# Minibinder variants against a Ferrimicrobium metallo-beta-lactamase domain protein

The surface covered by this 82-residue minibinder took in a histidine-rich loop, a neighbouring helical stretch and several strands of its target, metallo-beta-lactamase domain-containing protein 1 from Ferrimicrobium. All structures and effects on binding described here were computed, and none was measured in a laboratory.

Target sequence: MEEGLQRFGVLGEQCLCLIVHVGTLEPGVTGTVLMLLEEDKVVVVDPGMVPSKETILGPMASIGIGPEKVTEVVLSHHHLDHTFHVALFERANVHDYHAIYRGDEWTSRPGEGYRISPNVKLLETPGHTQEEVSIAISTSDGLCVYTHLWWTEDGPLEDPYAPSADQLRSSRLRVLAMNPDWIIPGHGRPFRPQTRPVVV

Starting binder sequence: MDAREVRELLNGLRRWRRRKLRREYRNSDSDDSFEEKDKKAAAAAGPIFIRFLRALYKLLEENAWNVSKDDVRELLMEVLNQ

Computed backbone of the complex, before any changes:
């Protein structure tokens, strides 16, 4: 029985990665939303423009986690379809490429290599946008990389939002060189790059 | 208002604030490179982006999305004055 969320890993053994919502391009565009659990961190990634707040809060409630328990929000980039519901998580530190925000305060830091928790690391991967991060997530089911470098497992080969095709290709090659077991794209199902050719 | 209009307002707010801060940093006596000044401006524009998102979400929810563009513009001006 498929009772719970699609997941990678188990709680207490590296990071537990839960797919709160699998992003889509059809029939309407929605972004992937993740929850990452490790130690005292409850992380929501890209709580964006989904059909309603229940698309995020419902799955969270199914595992006993209300919005007040979320300690961190990560915004991979600033497109509305990945940021709109940040409002649900009033107690969280908010992270992006440039800084960590809490209330009206912020702390600038490089995004590259910053660890939200021991097994959750930000990577600066300009590609779909100039100022974006991917997230390397180590789980007992393998290495997952959440990234907007691919919208789905099928690409796109050319991204109309990308400032530079060379930069997009370079970042894609960097991610693939990490030998991830899974890529979790912004608008599609997770896929295994090691078992099929991937668009570069 | 619909989601497209919301997106356009948020993108515009962030771009406007970032440009204003970039101009301010460009005129300073700082030794930072242009790239470093732009990154500082981007980070400094983050709080207003997040604050407006939170205020807008609350306004839309409280009114069941029955909100005019003028109401949103007034909210934007209120946030910008903080």

Each round mutated the best design so far, called the reference, and was compared with it. The first reference was the starting binder, which could not be placed on the target with confidence.

## Round 1: Arg51Val and Arg54Glu

The predicted verdict on Arg51Val with Arg54Glu was that they destabilized binding, and they were dropped. Both removed positive charge from the binder's second helix. Neither this variant nor the reference had a reliable position on the target, so contacts could not explain the decline.

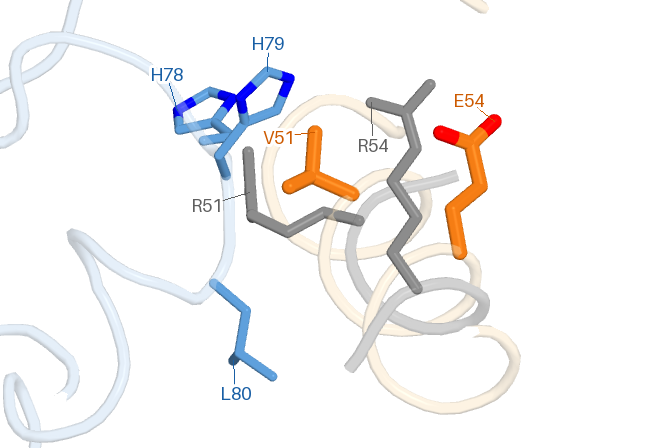
Arg51Val and Arg54Glu, with the old binder laid onto the new pose, old side chains in gray, new ones in orange, and target His78, His79 and Leu80 in blue. Here and below, any dashes link polar atoms that lie close in one sampled model; a bond that most other predictions lack is treated as absent in the text.

## Round 2: Leu53Lys

The takeaway for Leu53Lys was that modelled binding deteriorated. A charged side chain replaced a hydrophobic one on the second helix, but the binder's placement stayed uncertain and no particular contact could be blamed. Leucine was retained.

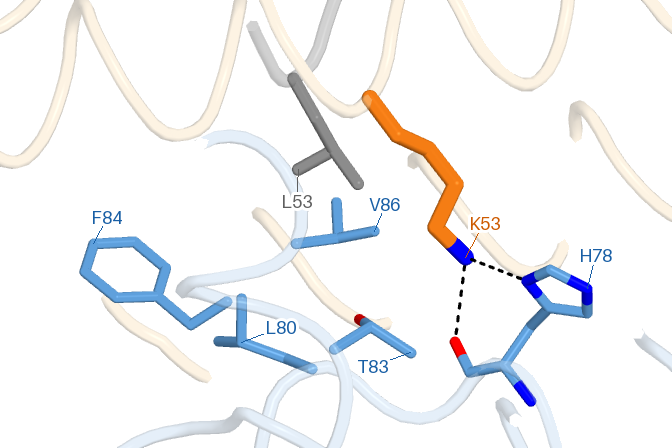
Leu53Lys with target His78, Leu80, Thr83, Phe84 and Val86.

## Round 3: Arg14Phe and Pro47Tyr

Arg14Phe with Pro47Tyr far outperformed the reference in the predictions, and both were carried forward. The binder now had a defined position. Its Tyr47, on the second helix, lay against target Tyr101, Asp104 and Trp106 and hydrogen-bonded to that aspartate, while its Phe14, on the first helix, made no consistent contact.

Removing a proline may have regularized the helix while supplying a larger side chain to an aromatic patch, although neither mutation was tested alone.

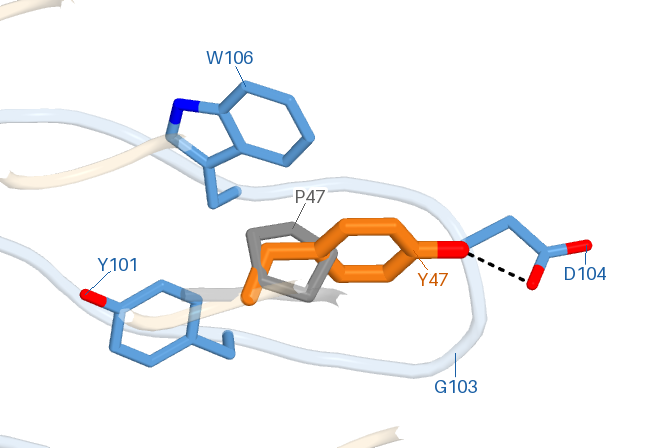
Pro47Tyr with target Tyr101, Gly103, Asp104 and Trp106.

## Round 4: Asn11Leu and Tyr47Leu

The variant carrying Asn11Leu and Tyr47Leu was predicted to bind about as well as the reference and was not adopted. Binder position 11 only grazed the target before and after. Leu47 kept the tyrosine's packing partners without its hydrogen bond, suggesting that the bond was dispensable. Elsewhere, binder Arg51 gained a salt bridge to target Asp104, while binder Phe49 and Leu53 lost their packing against target Leu80.

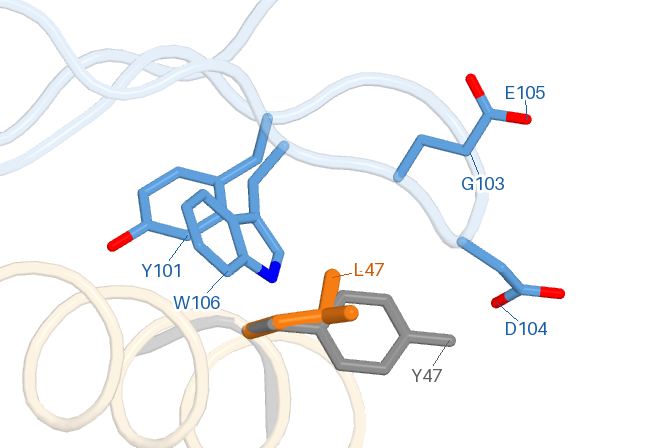
Tyr47Leu with target Tyr101, Asp104 and Trp106.

## Round 5: Ala43Asn and Tyr57Ser

For Ala43Asn with Tyr57Ser, the computed affinity declined sharply, and the pair was discarded. Binder residue 43 exchanged a backbone hydrogen bond with target Tyr101 for contact with target Trp106 and a hydrogen bond to target Ser108.

Further along the second helix, Tyr57 had covered target Phe84, His85, Ala87 and Leu88, whereas serine only just reached Ala87. Uncovering this largely hydrophobic patch was a plausible cause, though the asparagine may have contributed.

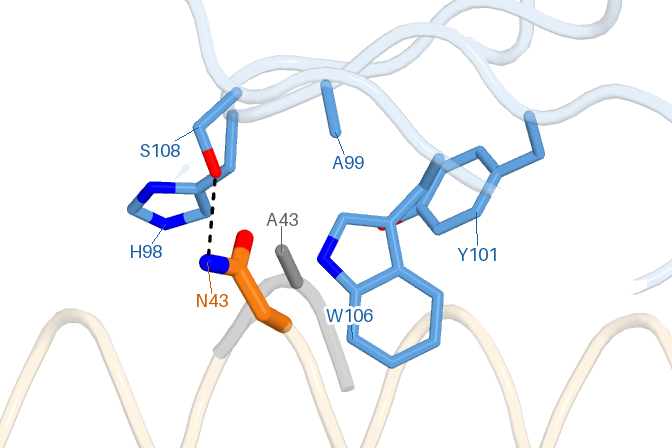
Ala43Asn with target His98, Ala99, Tyr101, Trp106 and Ser108.

## Round 6: Ala43Tyr and Gly46Glu

Ala43Tyr with Gly46Glu was predicted to be strongly destabilizing for binding, so the reference stood. Binder Tyr43 met target His98, Trp106 and Ser108, hydrogen-bonding to the serine, but lost the backbone bond with target Tyr101. Binder Glu46 pressed against target His78 and Tyr101 and hydrogen-bonded to the histidine.

The original glycine had sat close to those two residues and to target Asp96, so glutamate may have brought crowding and charge repulsion. The salt bridge from binder Arg18 to target Glu131 also disappeared.

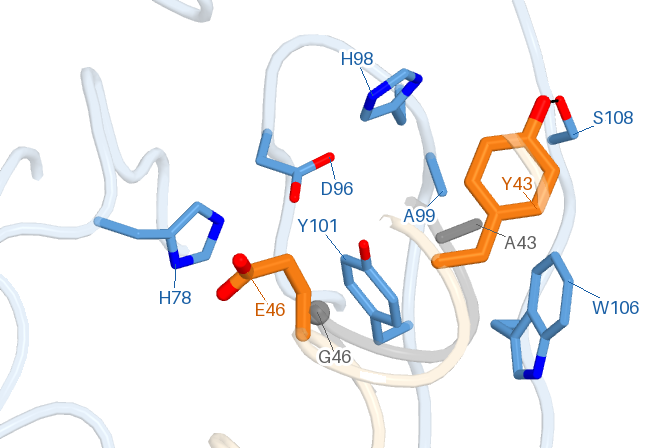
Ala43Tyr and Gly46Glu with target His78, Asp96, His98, Tyr101, Trp106 and Ser108.

## Round 7: Ala43Ile and Phe49Tyr

With Ala43Ile and Phe49Tyr, predicted binding improved, and both entered the reference. Binder Ile43 preserved the backbone hydrogen bond with target Tyr101 and added packing against target His98, Ala99, Tyr101 and Trp106. Binder Tyr49 gave up phenylalanine's contact with target Leu80 but stayed against target His78 and Thr83, now hydrogen-bonding to the histidine's backbone and to the threonine.

A branched hydrophobic group seemed to suit the aromatic patch, and a hydroxyl the polar groups by the loop, but the credit could not be divided.

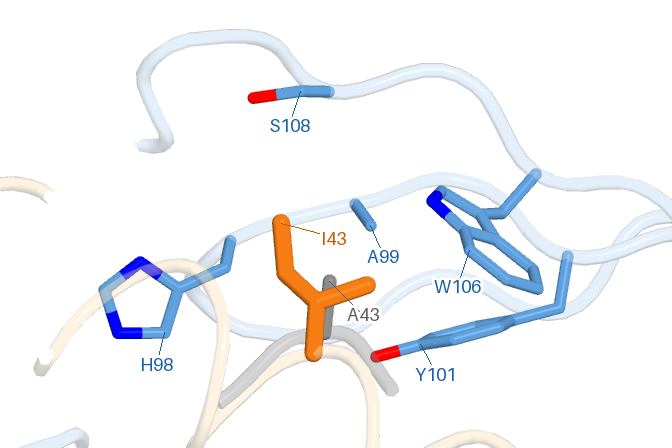
Ala43Ile with target His98, Ala99, Tyr101, Trp106 and Ser108.

## Round 8: Ala42Val and Tyr49Trp

Ala42Val with Tyr49Trp roughly matched the reference in modelled binding and was not kept. Binder Val42 rested against target His98 and Glu131, which alanine had only brushed. Binder Trp49 lost the tyrosine's hydrogen bonds and made only glancing contact. Gains on the first helix, including Leu10 against target Phe84 and Phe14 against target His78, may have helped offset that loss.

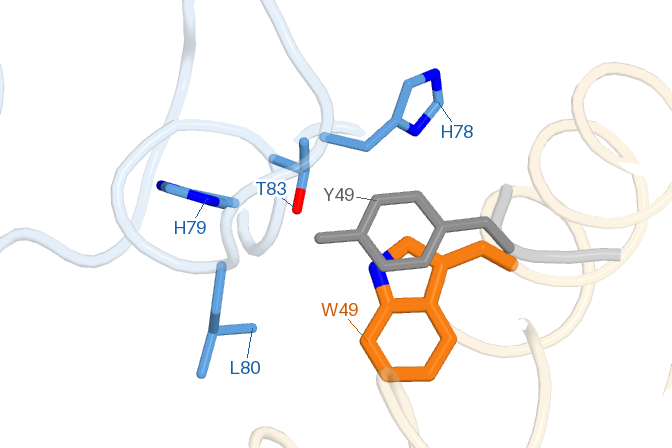
Tyr49Trp with target His78, His79, Leu80 and Thr83.

## Round 9: Asn11Glu

As a variant of the reference, Asn11Glu was expected to be about an equally effective binder, and asparagine stayed. Either side chain on the first helix only skimmed target Leu80, so the new charge apparently had little to interact with. Binder Arg18 lost its hydrogen bond to target His78, while binder Ile43 gained contact with target Ser108.

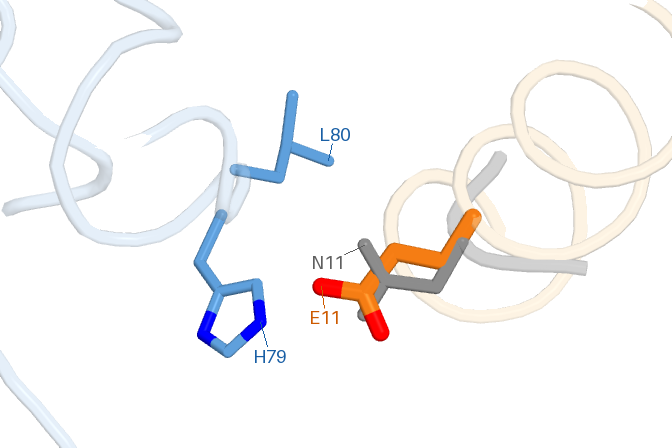
Asn11Glu with target His79 and Leu80.

## Round 10: Lys39Asn and Trp65Met

For Lys39Asn with Trp65Met, predicted affinity declined, and neither was retained. Binder Asn39 still hydrogen-bonded to target Ser108 but lacked lysine's packing against target His98. In a binder loop, Trp65 had leaned on target Phe84, whereas methionine found no lasting partner. Either loss of packing could have mattered, as could the loss of the backbone bond between binder Ile43 and target Tyr101.

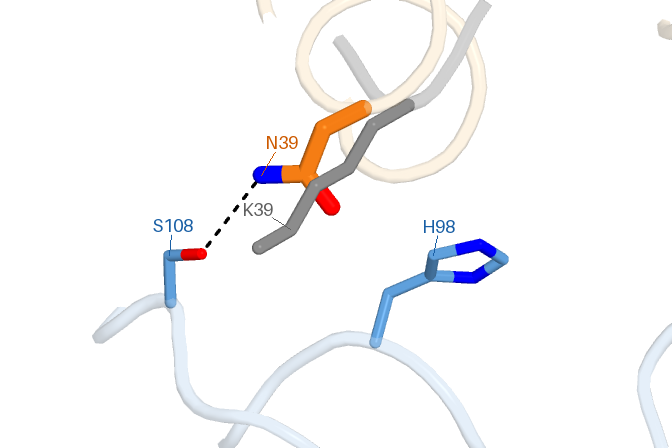
Lys39Asn with target His98 and Ser108.

## Round 11: Leu53Arg

The computed verdict on Leu53Arg was that it greatly destabilized binding, and it was rejected. Binder Leu53 had nestled among target Thr83, Phe84 and Val86. Arginine lost the Phe84 contact and hydrogen-bonded to target Thr83 and the backbone of target His78, while binder Tyr49 lost its own bond to that threonine.

The new bonds probably did not repay the cost of burying a charge, a reading consistent with the earlier lysine result.

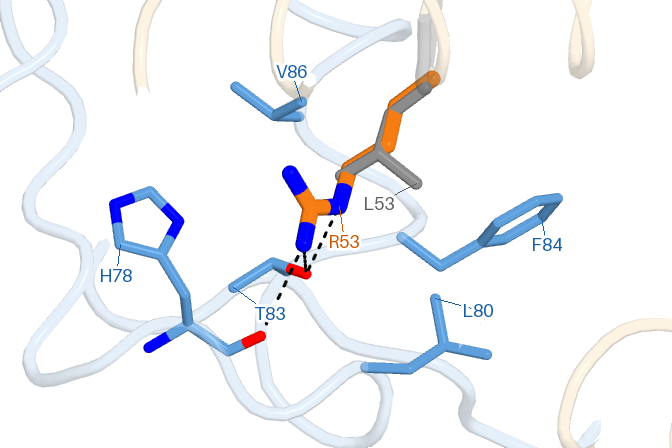
Leu53Arg with target His78, Leu80, Thr83, Phe84 and Val86.

## Round 12: Leu56Tyr

The takeaway for Leu56Tyr was a deterioration in predicted binding, so leucine remained. On the second helix, tyrosine made fuller contact with target Phe84 than leucine had. Binder Arg18 lost its bond to target His78, but that had also happened without penalty in round 9. The contacts did not explain this result.

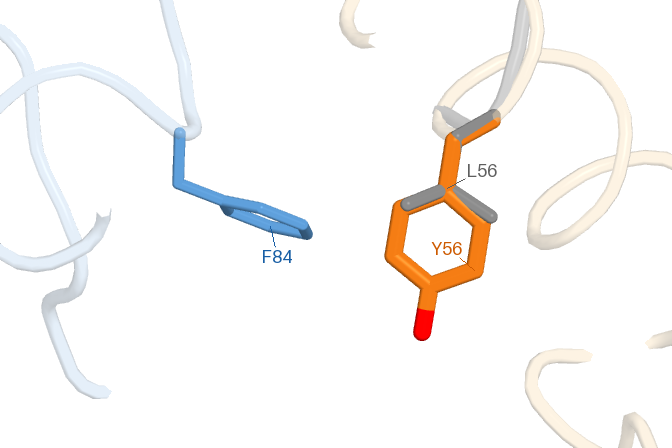
Leu56Tyr with target Phe84.

## Round 13: Leu10Val

Leu10Val outperformed the reference by a wide predicted margin and was carried forward. Both side chains sat against target Leu80, so the differences lay elsewhere. Binder Arg7 gained contact with target Asp81, and binder Asn11 now met target His79 and hydrogen-bonded to the backbone of target Leu80.

The shorter valine may have let the first helix settle closer to this loop. That apparently outweighed losses elsewhere, including the salt bridge from binder Glu61 to target Lys53.

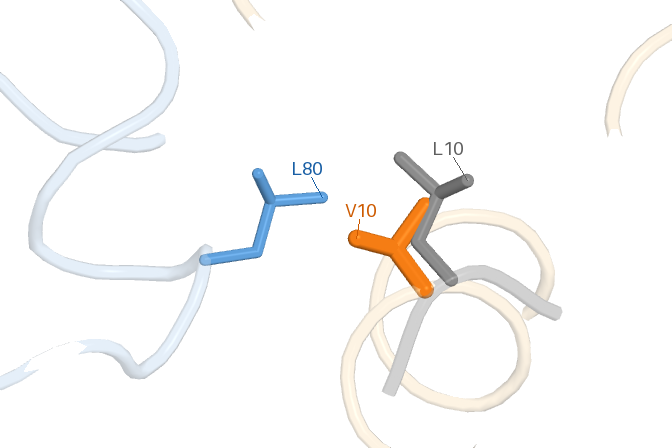
Leu10Val with target Leu80.

## Round 14: Lys39Leu and Tyr47Leu

The variant with Lys39Leu and Tyr47Leu was modelled as about as effective a binder as the reference, which stayed unchanged. Binder Leu39 lay against target His98 as lysine had. Binder Leu47 lost contact with target Asp104 but held on to target Tyr101 and Trp106. Nonpolar packing appeared sufficient at both positions.

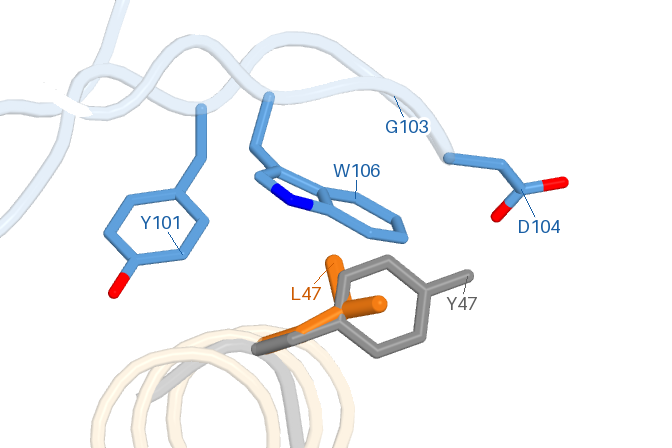
Tyr47Leu with target Tyr101, Gly103, Asp104 and Trp106.

## Round 15: Arg15Glu and Tyr57Phe

For Arg15Glu with Tyr57Phe, computed affinity held roughly steady, and the pair was not adopted. Binder position 15 did not consistently engage the target with either charge. Binder Phe57 covered target Phe84, His85, Ala87 and Leu88 just as tyrosine had. Together with the serine variant, this suggested that the ring mattered more than its hydroxyl.

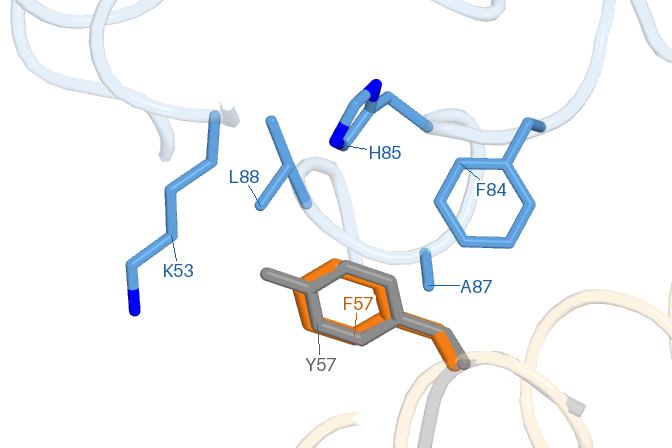
Tyr57Phe with target Lys53, Phe84, His85, Ala87 and Leu88.

## Round 16: Ile43Glu and Ile50Phe

Ile43Glu with Ile50Phe was predicted to destabilize binding and was set aside. Binder Glu43 gained a hydrogen bond to target Ser108 but lost packing against target Ala99 and Tyr101, along with the backbone bond to the latter. Binder Phe50 kept isoleucine's partners, target Val94 and Tyr101. A charge on the aromatic patch seemed the likelier cause, though it was not isolated.

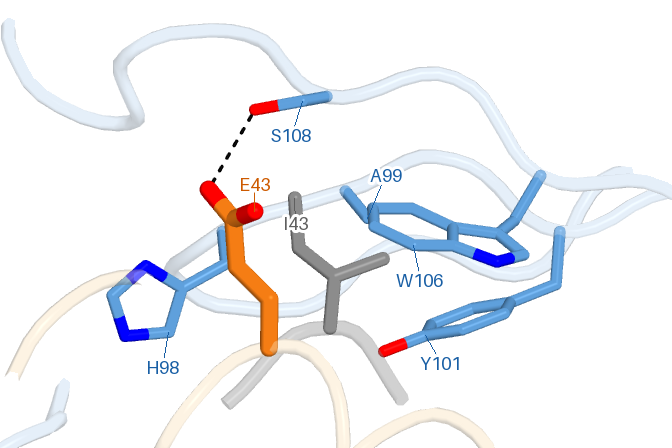
Ile43Glu with target His98, Ala99, Tyr101, Trp106 and Ser108.

## Leu10Val, Arg14Phe, Ala43Ile, Pro47Tyr and Phe49Tyr together

The best design overall was the reference established in round 13. It had a confidently modelled interface and was predicted to bind far better than the starting binder.

Final binder sequence: MDAREVRELVNGLFRWRRRKLRREYRNSDSDDSFEEKDKKAAIAAGYIYIRFLRALYKLLEENAWNVSKDDVRELLMEVLNQ

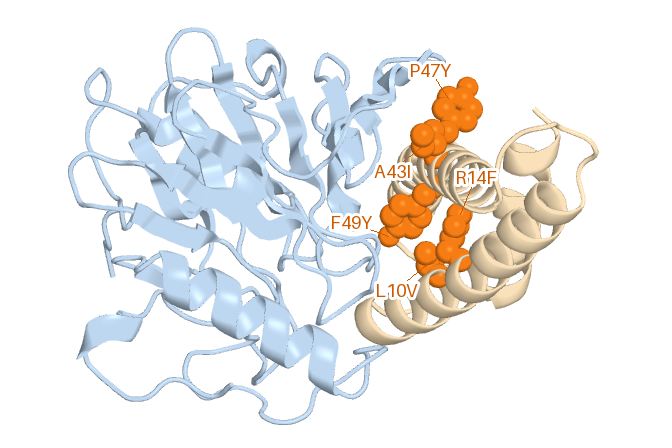
The whole final complex, with the target in pale blue, the binder in pale orange and side chains that differ from the start as orange spheres.

## What the predictions favored for this target

The predictions favored a largely hydrophobic face on the binder's second helix. Against the target strands bearing Tyr101 and Trp106, this meant isoleucine at binder positions 43 and 50, and tyrosine or leucine in place of proline at 47. Against the target helix from Thr83 to Leu88, it meant leucine at binder positions 53 and 56 and an aromatic ring at 57, with binder Leu60 and Trp65 also covering target Phe84. Between these patches, binder Tyr49 hydrogen-bonded to target Thr83 and the adjacent loop backbone, although tryptophan was tolerated alongside Ala42Val.

On the first helix, the clearest preference was for the compact Val10 against target Leu80. Binder Ala3, Val6 and Arg7 covered target Met49, while binder Asn11 and Arg18 supplied hydrogen bonds to the histidine-rich loop.

Single mutations argued against positive charge at binder position 53 and tyrosine at 56. Paired mutations argued, less certainly, against asparagine, tyrosine or glutamate at 43, glutamate at 46, serine at 57, losing Trp65, and replacing both Arg51 and Arg54. Variants that gained hydrogen bonds while giving up hydrophobic packing at binder positions 43, 53 or 57 were repeatedly predicted to bind more weakly.